# Side-chain requirements of a nanobody directed at an HxlR-type protein

A surface that sets charged and nonpolar groups side by side poses a chemical problem: a binder must cover the nonpolar groups without stripping water from charges for which it offers no partner. The site considered here, on an HTH hxlR-type domain-containing protein from Actinomycetes, is of this kind. It is largely helical, with leucine, valine and phenylalanine among several acidic residues.

Target sequence: MGVGVQAGEPRRDRFHKDCPGWELYRHVANRWGVLILSALDEGPLRFHAVRDQVGGISEKVLSQNLRDLVRDGLLHREVEPSTPPKVTYSLTPLGDQLTARVRVLLEWVGANFDEVLAARRHHDG

Starting nanobody (VHH) sequence: QLQLVESGGGLVQAGGSMRLSCAASRNILFYAKGWHRQAPGKQRELVAKIVYGMTDYADSVKGRFTISRDNTKNTVYLQMNSLKVEDTAVYYCAASSFFLKREYWGQGTQVTVSS

All structures and all effects on binding are computed with a model rather than measured. Residues are numbered sequentially along each chain, not by an antibody scheme. Each step alters the best design so far and is compared with it.

Step 1. L29W/G53N is predicted to destabilize the complex. In the starting design, binder Leu29 in CDR1 lies against target Glu107 and Ala111, while binder Gly53 in CDR2 only grazes target Asp114. Both substitutions add bulk beside a helical surface, which may cause crowding, but the variant has no reliable modelled pose and neither substitution can be singled out.

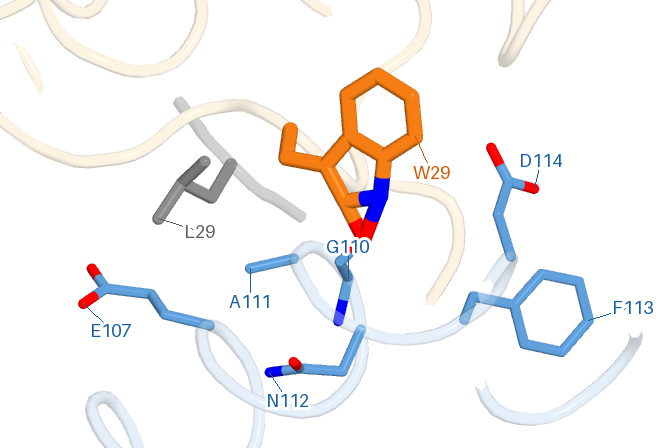
The L29W site near target Glu107 and Ala111, with the old side chain in gray, the new one in orange and target residues in blue. Each close-up shows one of several predicted models, with close polar atoms joined by dashes; the text follows the consensus of the predictions, so the two can differ.

Step 2. With F30E/R102Y, predicted binding is reduced. Binder Phe30 in CDR1 originally covers target Arg103, Leu106 and Glu107. Binder Arg102 in CDR3 forms salt bridges with target Asp41 and Glu42, and hydrogen bonds with target Gln53 and the backbone of Ser38 and Ala39. The variant cannot be placed with confidence. Tyrosine is unlikely to reproduce the arginine's network, and glutamate puts a charge on a partly nonpolar patch, so either could contribute.

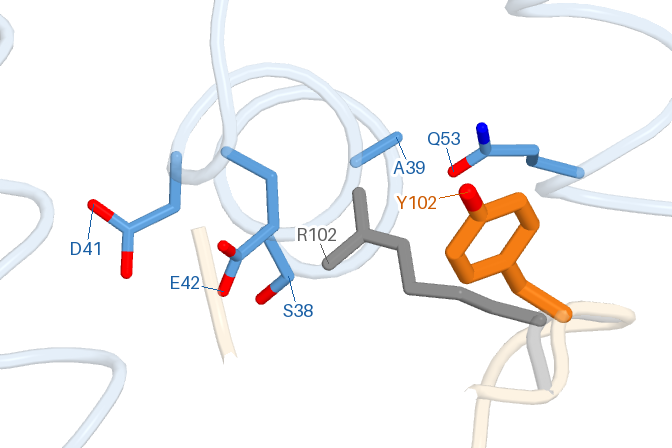
R102Y with target Ser38, Ala39, Asp41, Glu42 and Gln53.

Step 3. The R26S/F99P variant ranks far lower. Binder Arg26 in CDR1 pairs with target Glu42, although it also lies near the like charge of target Arg103, and binder Phe99 in CDR3 rests on target Leu106 and Val109. Serine gives up the charge, while proline removes the aromatic ring and constrains the backbone. No dependable pose emerges, and the two effects remain unseparated.

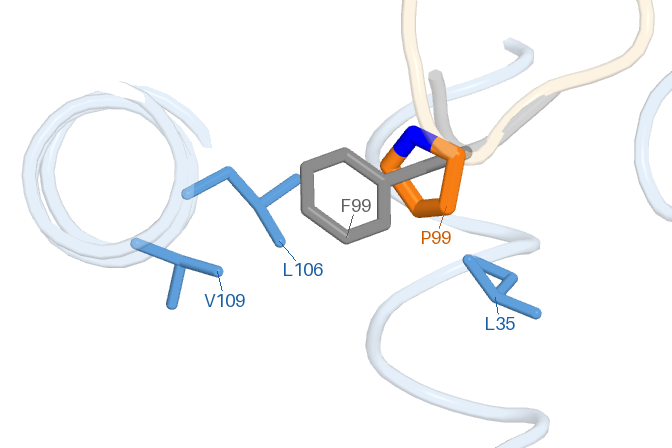
F99P with target Leu35, Leu106 and Val109.

Step 4. L100K alone is predicted to destabilize the complex severely. Binder Leu100 in CDR3 nestles among target Leu35, Ser38, Ala39, Gln53 and Val54. The lysine variant has no well-defined binding geometry. A likely reason is the cost of burying an ammonium group in a largely nonpolar setting that suits a branched hydrocarbon.

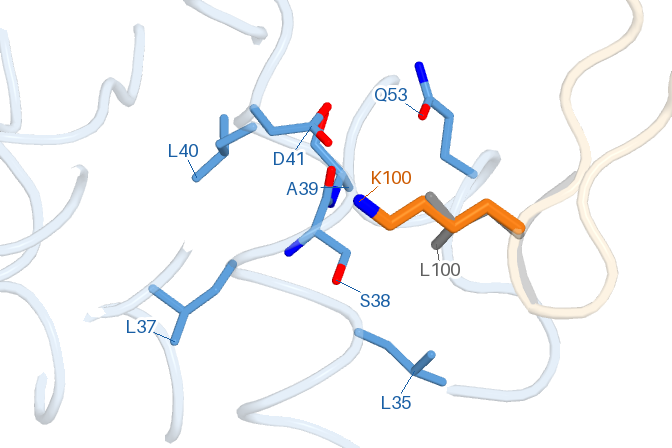
L100K, laid onto the earlier design's pose, with target Leu35, Ser38, Ala39 and Gln53.

Step 5. A design carrying L29F/Y52I is predicted to bind much worse. An aromatic ring replaces binder Leu29 beside target Glu107 and Ala111, and a β-branched side chain replaces binder Tyr52 in CDR2, which leans on target Phe113. The new contacts cannot be assigned reliably. Together with step 1, this suggests that position 29 accommodates aromatic residues poorly, although a second substitution is present each time.

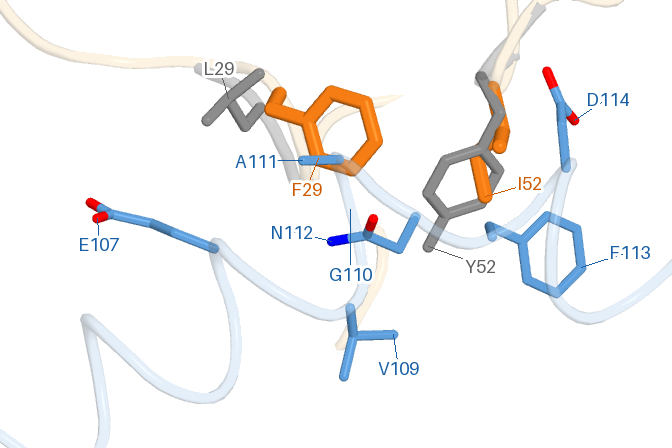
L29F/Y52I, laid onto the earlier design's pose, with target Glu107, Ala111 and Phe113.

Step 6. K101R leaves predicted binding essentially unchanged, and lysine is retained. Binder Lys101 in CDR3 touches target Gln53 and Gly55 and makes a backbone-to-backbone hydrogen bond with that glutamine. Arginine preserves all of this and also reaches target Asp52, without evident benefit. A bond between main-chain atoms plausibly tolerates the exchange of one long cationic side chain for another.

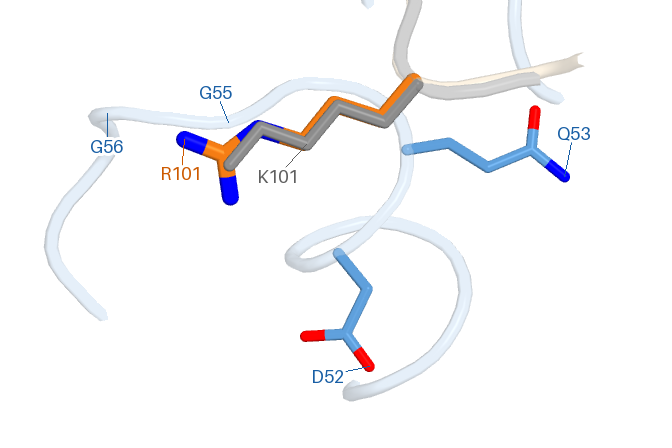
K101R with target Asp52, Gln53 and Gly55.

Step 7. Y52G is predicted to stabilize the complex, and this variant becomes the best design so far. Binder Tyr52 lies against target Phe113, whereas glycine makes only a glancing contact with target Asp114. The glycine's own contacts do not explain the gain. Removing the side chain may let CDR2 and its neighbours settle more favorably against the helix.

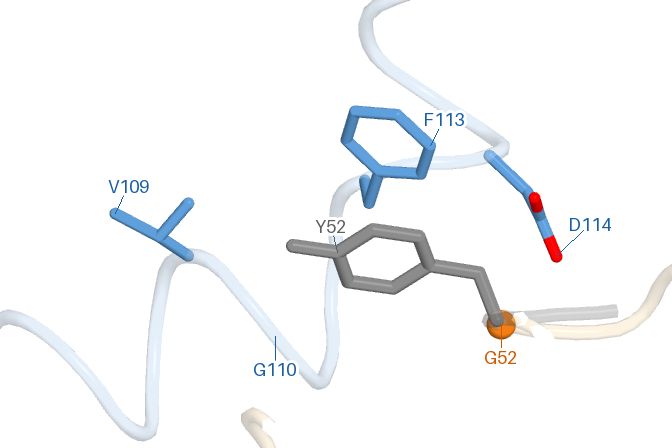
Y52G with target Phe113 and Asp114.

Step 8. Introduced into the Gly52 design, F98T/Y104R ranks lower. In CDR3, binder Phe98 covers target Gly110, but threonine makes no persistent contact. Binder Tyr104 hydrogen-bonds to target Glu42, and arginine converts this into a salt bridge. Elsewhere, binder Arg26 gains a salt bridge with target Asp41, while hydrogen bonds are lost from binder Asn27 to target Glu107 and from the binder Gly53 backbone to target Asp114. The losses apparently outweigh the new ion pairs.

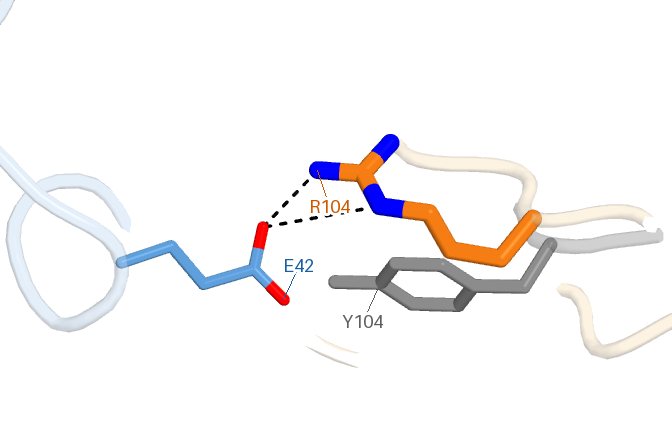
Y104R with target Glu42.

Step 9. Predicted binding is improved by Y104K, which is carried forward. The hydrogen bond and packing between binder Tyr104 and target Glu42 give way to a salt bridge, and a flexible cation seems well suited to this acidic loop residue. Because arginine forms the same bridge, the result points toward F98T as the liability in step 8, although Y104R is never examined alone.

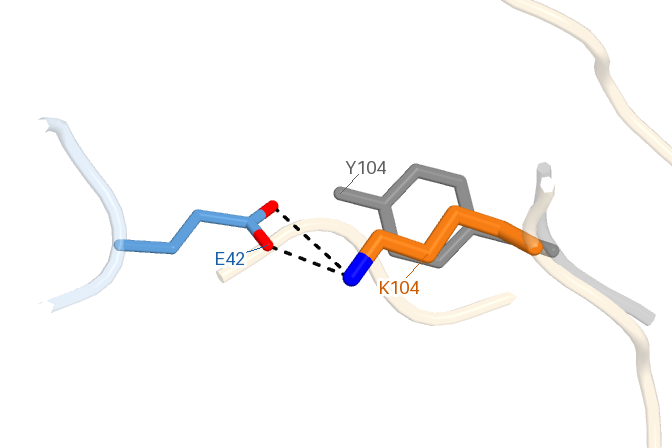
Y104K with target Glu42.

Step 10. G52N is predicted to destabilize the complex, so glycine stays. Binder Asn52 restores a contact with target Phe113, but binder Phe98 no longer rests on target Gly110. Tyrosine and asparagine both touch the target phenylalanine, and both rank below glycine. A side chain here may therefore interfere with a more useful approach by CDR3.

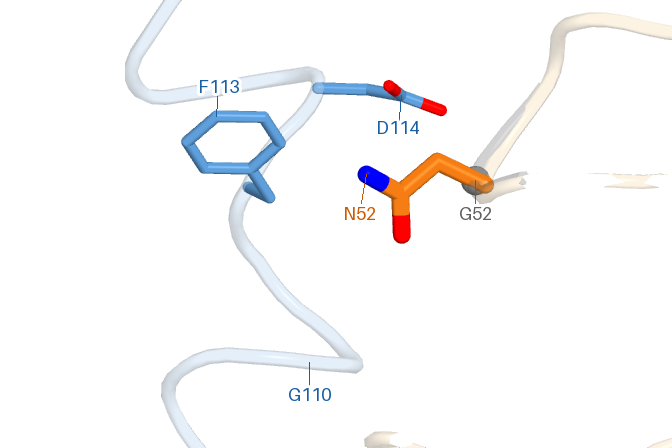
G52N with target Gly110, Phe113 and Asp114.

Step 11. The F99W variant is predicted to bind worse. Binder Trp99 meets target Leu106 and Val109 just as phenylalanine does, so the contacts alone do not account for the difference. The larger indole may fit this aliphatic patch less closely.

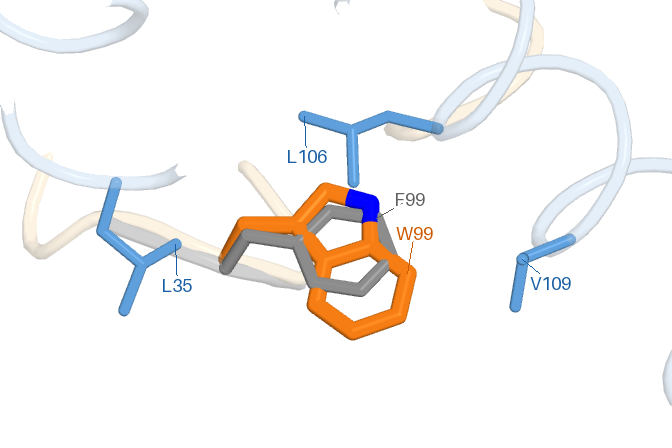
F99W with target Leu35, Leu106 and Val109.

Step 12. F99P/K101E sharply reduces predicted binding. Proline again removes the ring that covers target Leu106 and Val109, while glutamate reverses the charge of binder residue 101, beside target Gln53 and not far from Asp52. No trustworthy pose is obtained. Both variants containing Pro99 fare very poorly, consistent with lost packing or a distorted CDR3, but charge repulsion could also contribute here.

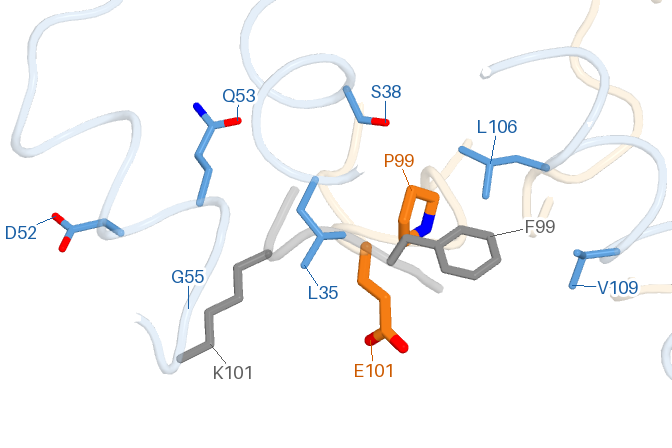
F99P/K101E with target Asp52, Gln53, Leu106 and Val109.

Step 13. With A32Y, the design ranks lower. Neither alanine nor tyrosine at this CDR1 position is in sustained contact with the target, so the interface offers no direct explanation. The larger side chain might disturb the nanobody's own loops.

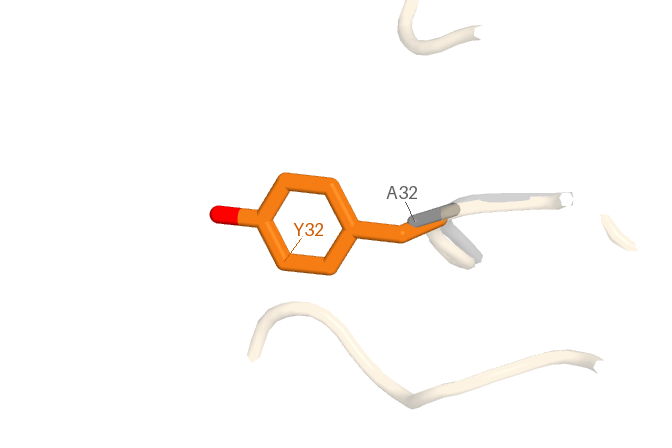
A32Y, with no target residue near enough to be drawn.

Step 14. N27Y is predicted to destabilize the complex markedly. Binder Asn27 in CDR1 hydrogen-bonds to target Glu107. Tyrosine still touches the glutamate but loses the bond, and binder Leu29 loses its contact with the same residue. The short amide probably places a donor at a suitable distance while leaving room for the nearby leucine.

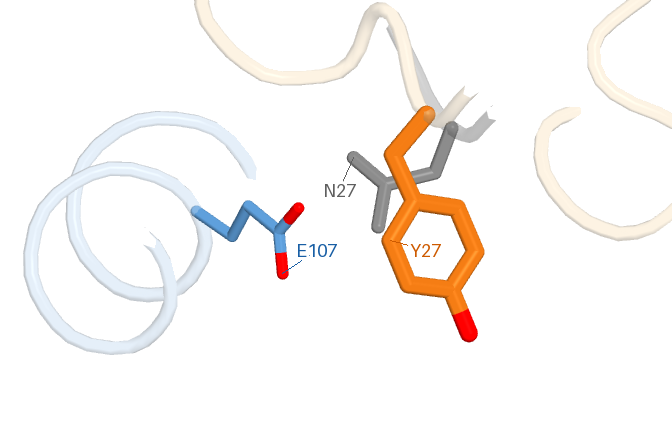
N27Y with target Glu107.

Step 15. Predicted binding is greatly reduced by N27Q/L100V. Glutamine lengthens the binder amide that bonds to target Glu107, and valine shortens the side chain seated among target Leu35, Ser38, Ala39 and Gln53. Both preserve chemical class, yet the variant's pose is uncertain. Side-chain reach thus appears to matter at one or both positions.

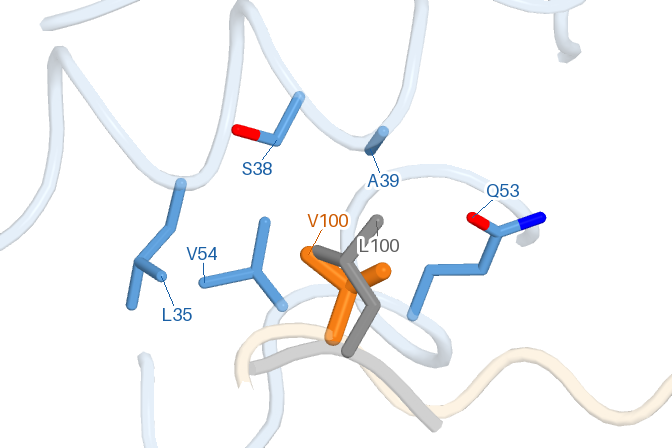
L100V with target Leu35, Ser38, Ala39, Gln53 and Val54.

Step 16. The F30I/G53R variant is predicted to bind better, and both substitutions are kept. Binder Ile30 maintains contact with target Leu106 and Glu107 but no longer touches target Arg103. Binder Arg53 retains the glycine's backbone hydrogen bond to target Asp114 and adds packing and a salt bridge with it. The new ion pair is an attractive explanation, although its contribution cannot be separated from that of the isoleucine.

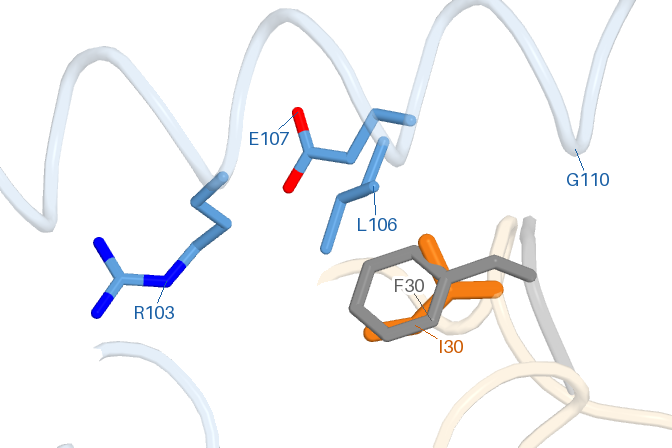
F30I with target Arg103, Leu106 and Glu107.

Step 17. F99I ranks lower and is not retained. Binder Ile99 still touches target Leu106 but exchanges target Val109 for Leu35, and binder Phe98 loses its contacts with target Gly110 and Phe113. Since tryptophan also ranks lower, the size and shape of the phenyl ring seem to matter beyond hydrophobicity, perhaps partly by positioning its neighbour.

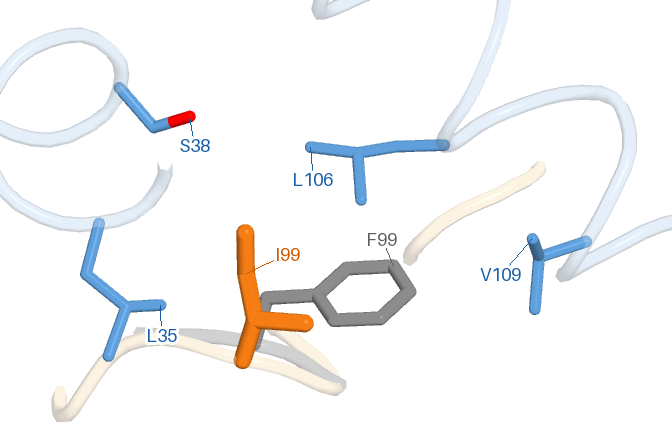
F99I with target Leu35, Leu106 and Val109.

The best design overall is that of step 16, which carries F30I/Y52G/G53R/Y104K. It ranks far higher than the starting nanobody, and its interface is predicted with moderate confidence.

Final sequence: QLQLVESGGGLVQAGGSMRLSCAASRNILIYAKGWHRQAPGKQRELVAKIVGRMTDYADSVKGRFTISRDNTKNTVYLQMNSLKVEDTAVYYCAASSFFLKREKWGQGTQVTVSS

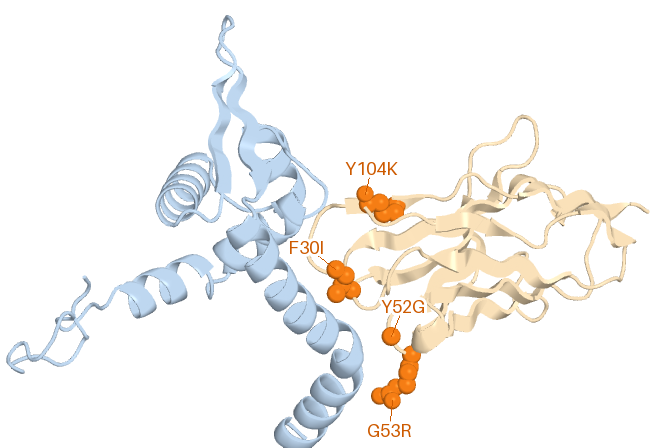
The whole final complex, with the target in pale blue, the binder in pale orange and side chains that differ from the start as orange spheres.

For this target, the predictions favor a closely fitted nonpolar core supplied by CDR3. Binder Phe98 covers target Gly110 and Phe113, binder Phe99 lies on target Leu106 and Val109, and binder Leu100 sits against target Leu35, Ser38 and Ala39. Around this core, they favor partners for the target's carboxylates: binder Lys104 for Glu42 and the short amide of binder Asn27 for Glu107. Binder Arg102, facing target Asp41 and Glu42, and binder Arg53, facing target Asp114, fit the same pattern, although they, like Phe98, are varied only in pairs. Glycine is preferred at binder position 52, while position 101 accepts lysine or arginine.

In the binder, the predictions disfavor lysine at position 100, tryptophan or isoleucine at 99, tyrosine at 27 or 32, and a restored side chain at 52. With less certainty, the paired substitutions also argue against proline at 99, valine at 100, aromatic residues at 29, and glutamate at 30 or 101 opposite an already acidic surface.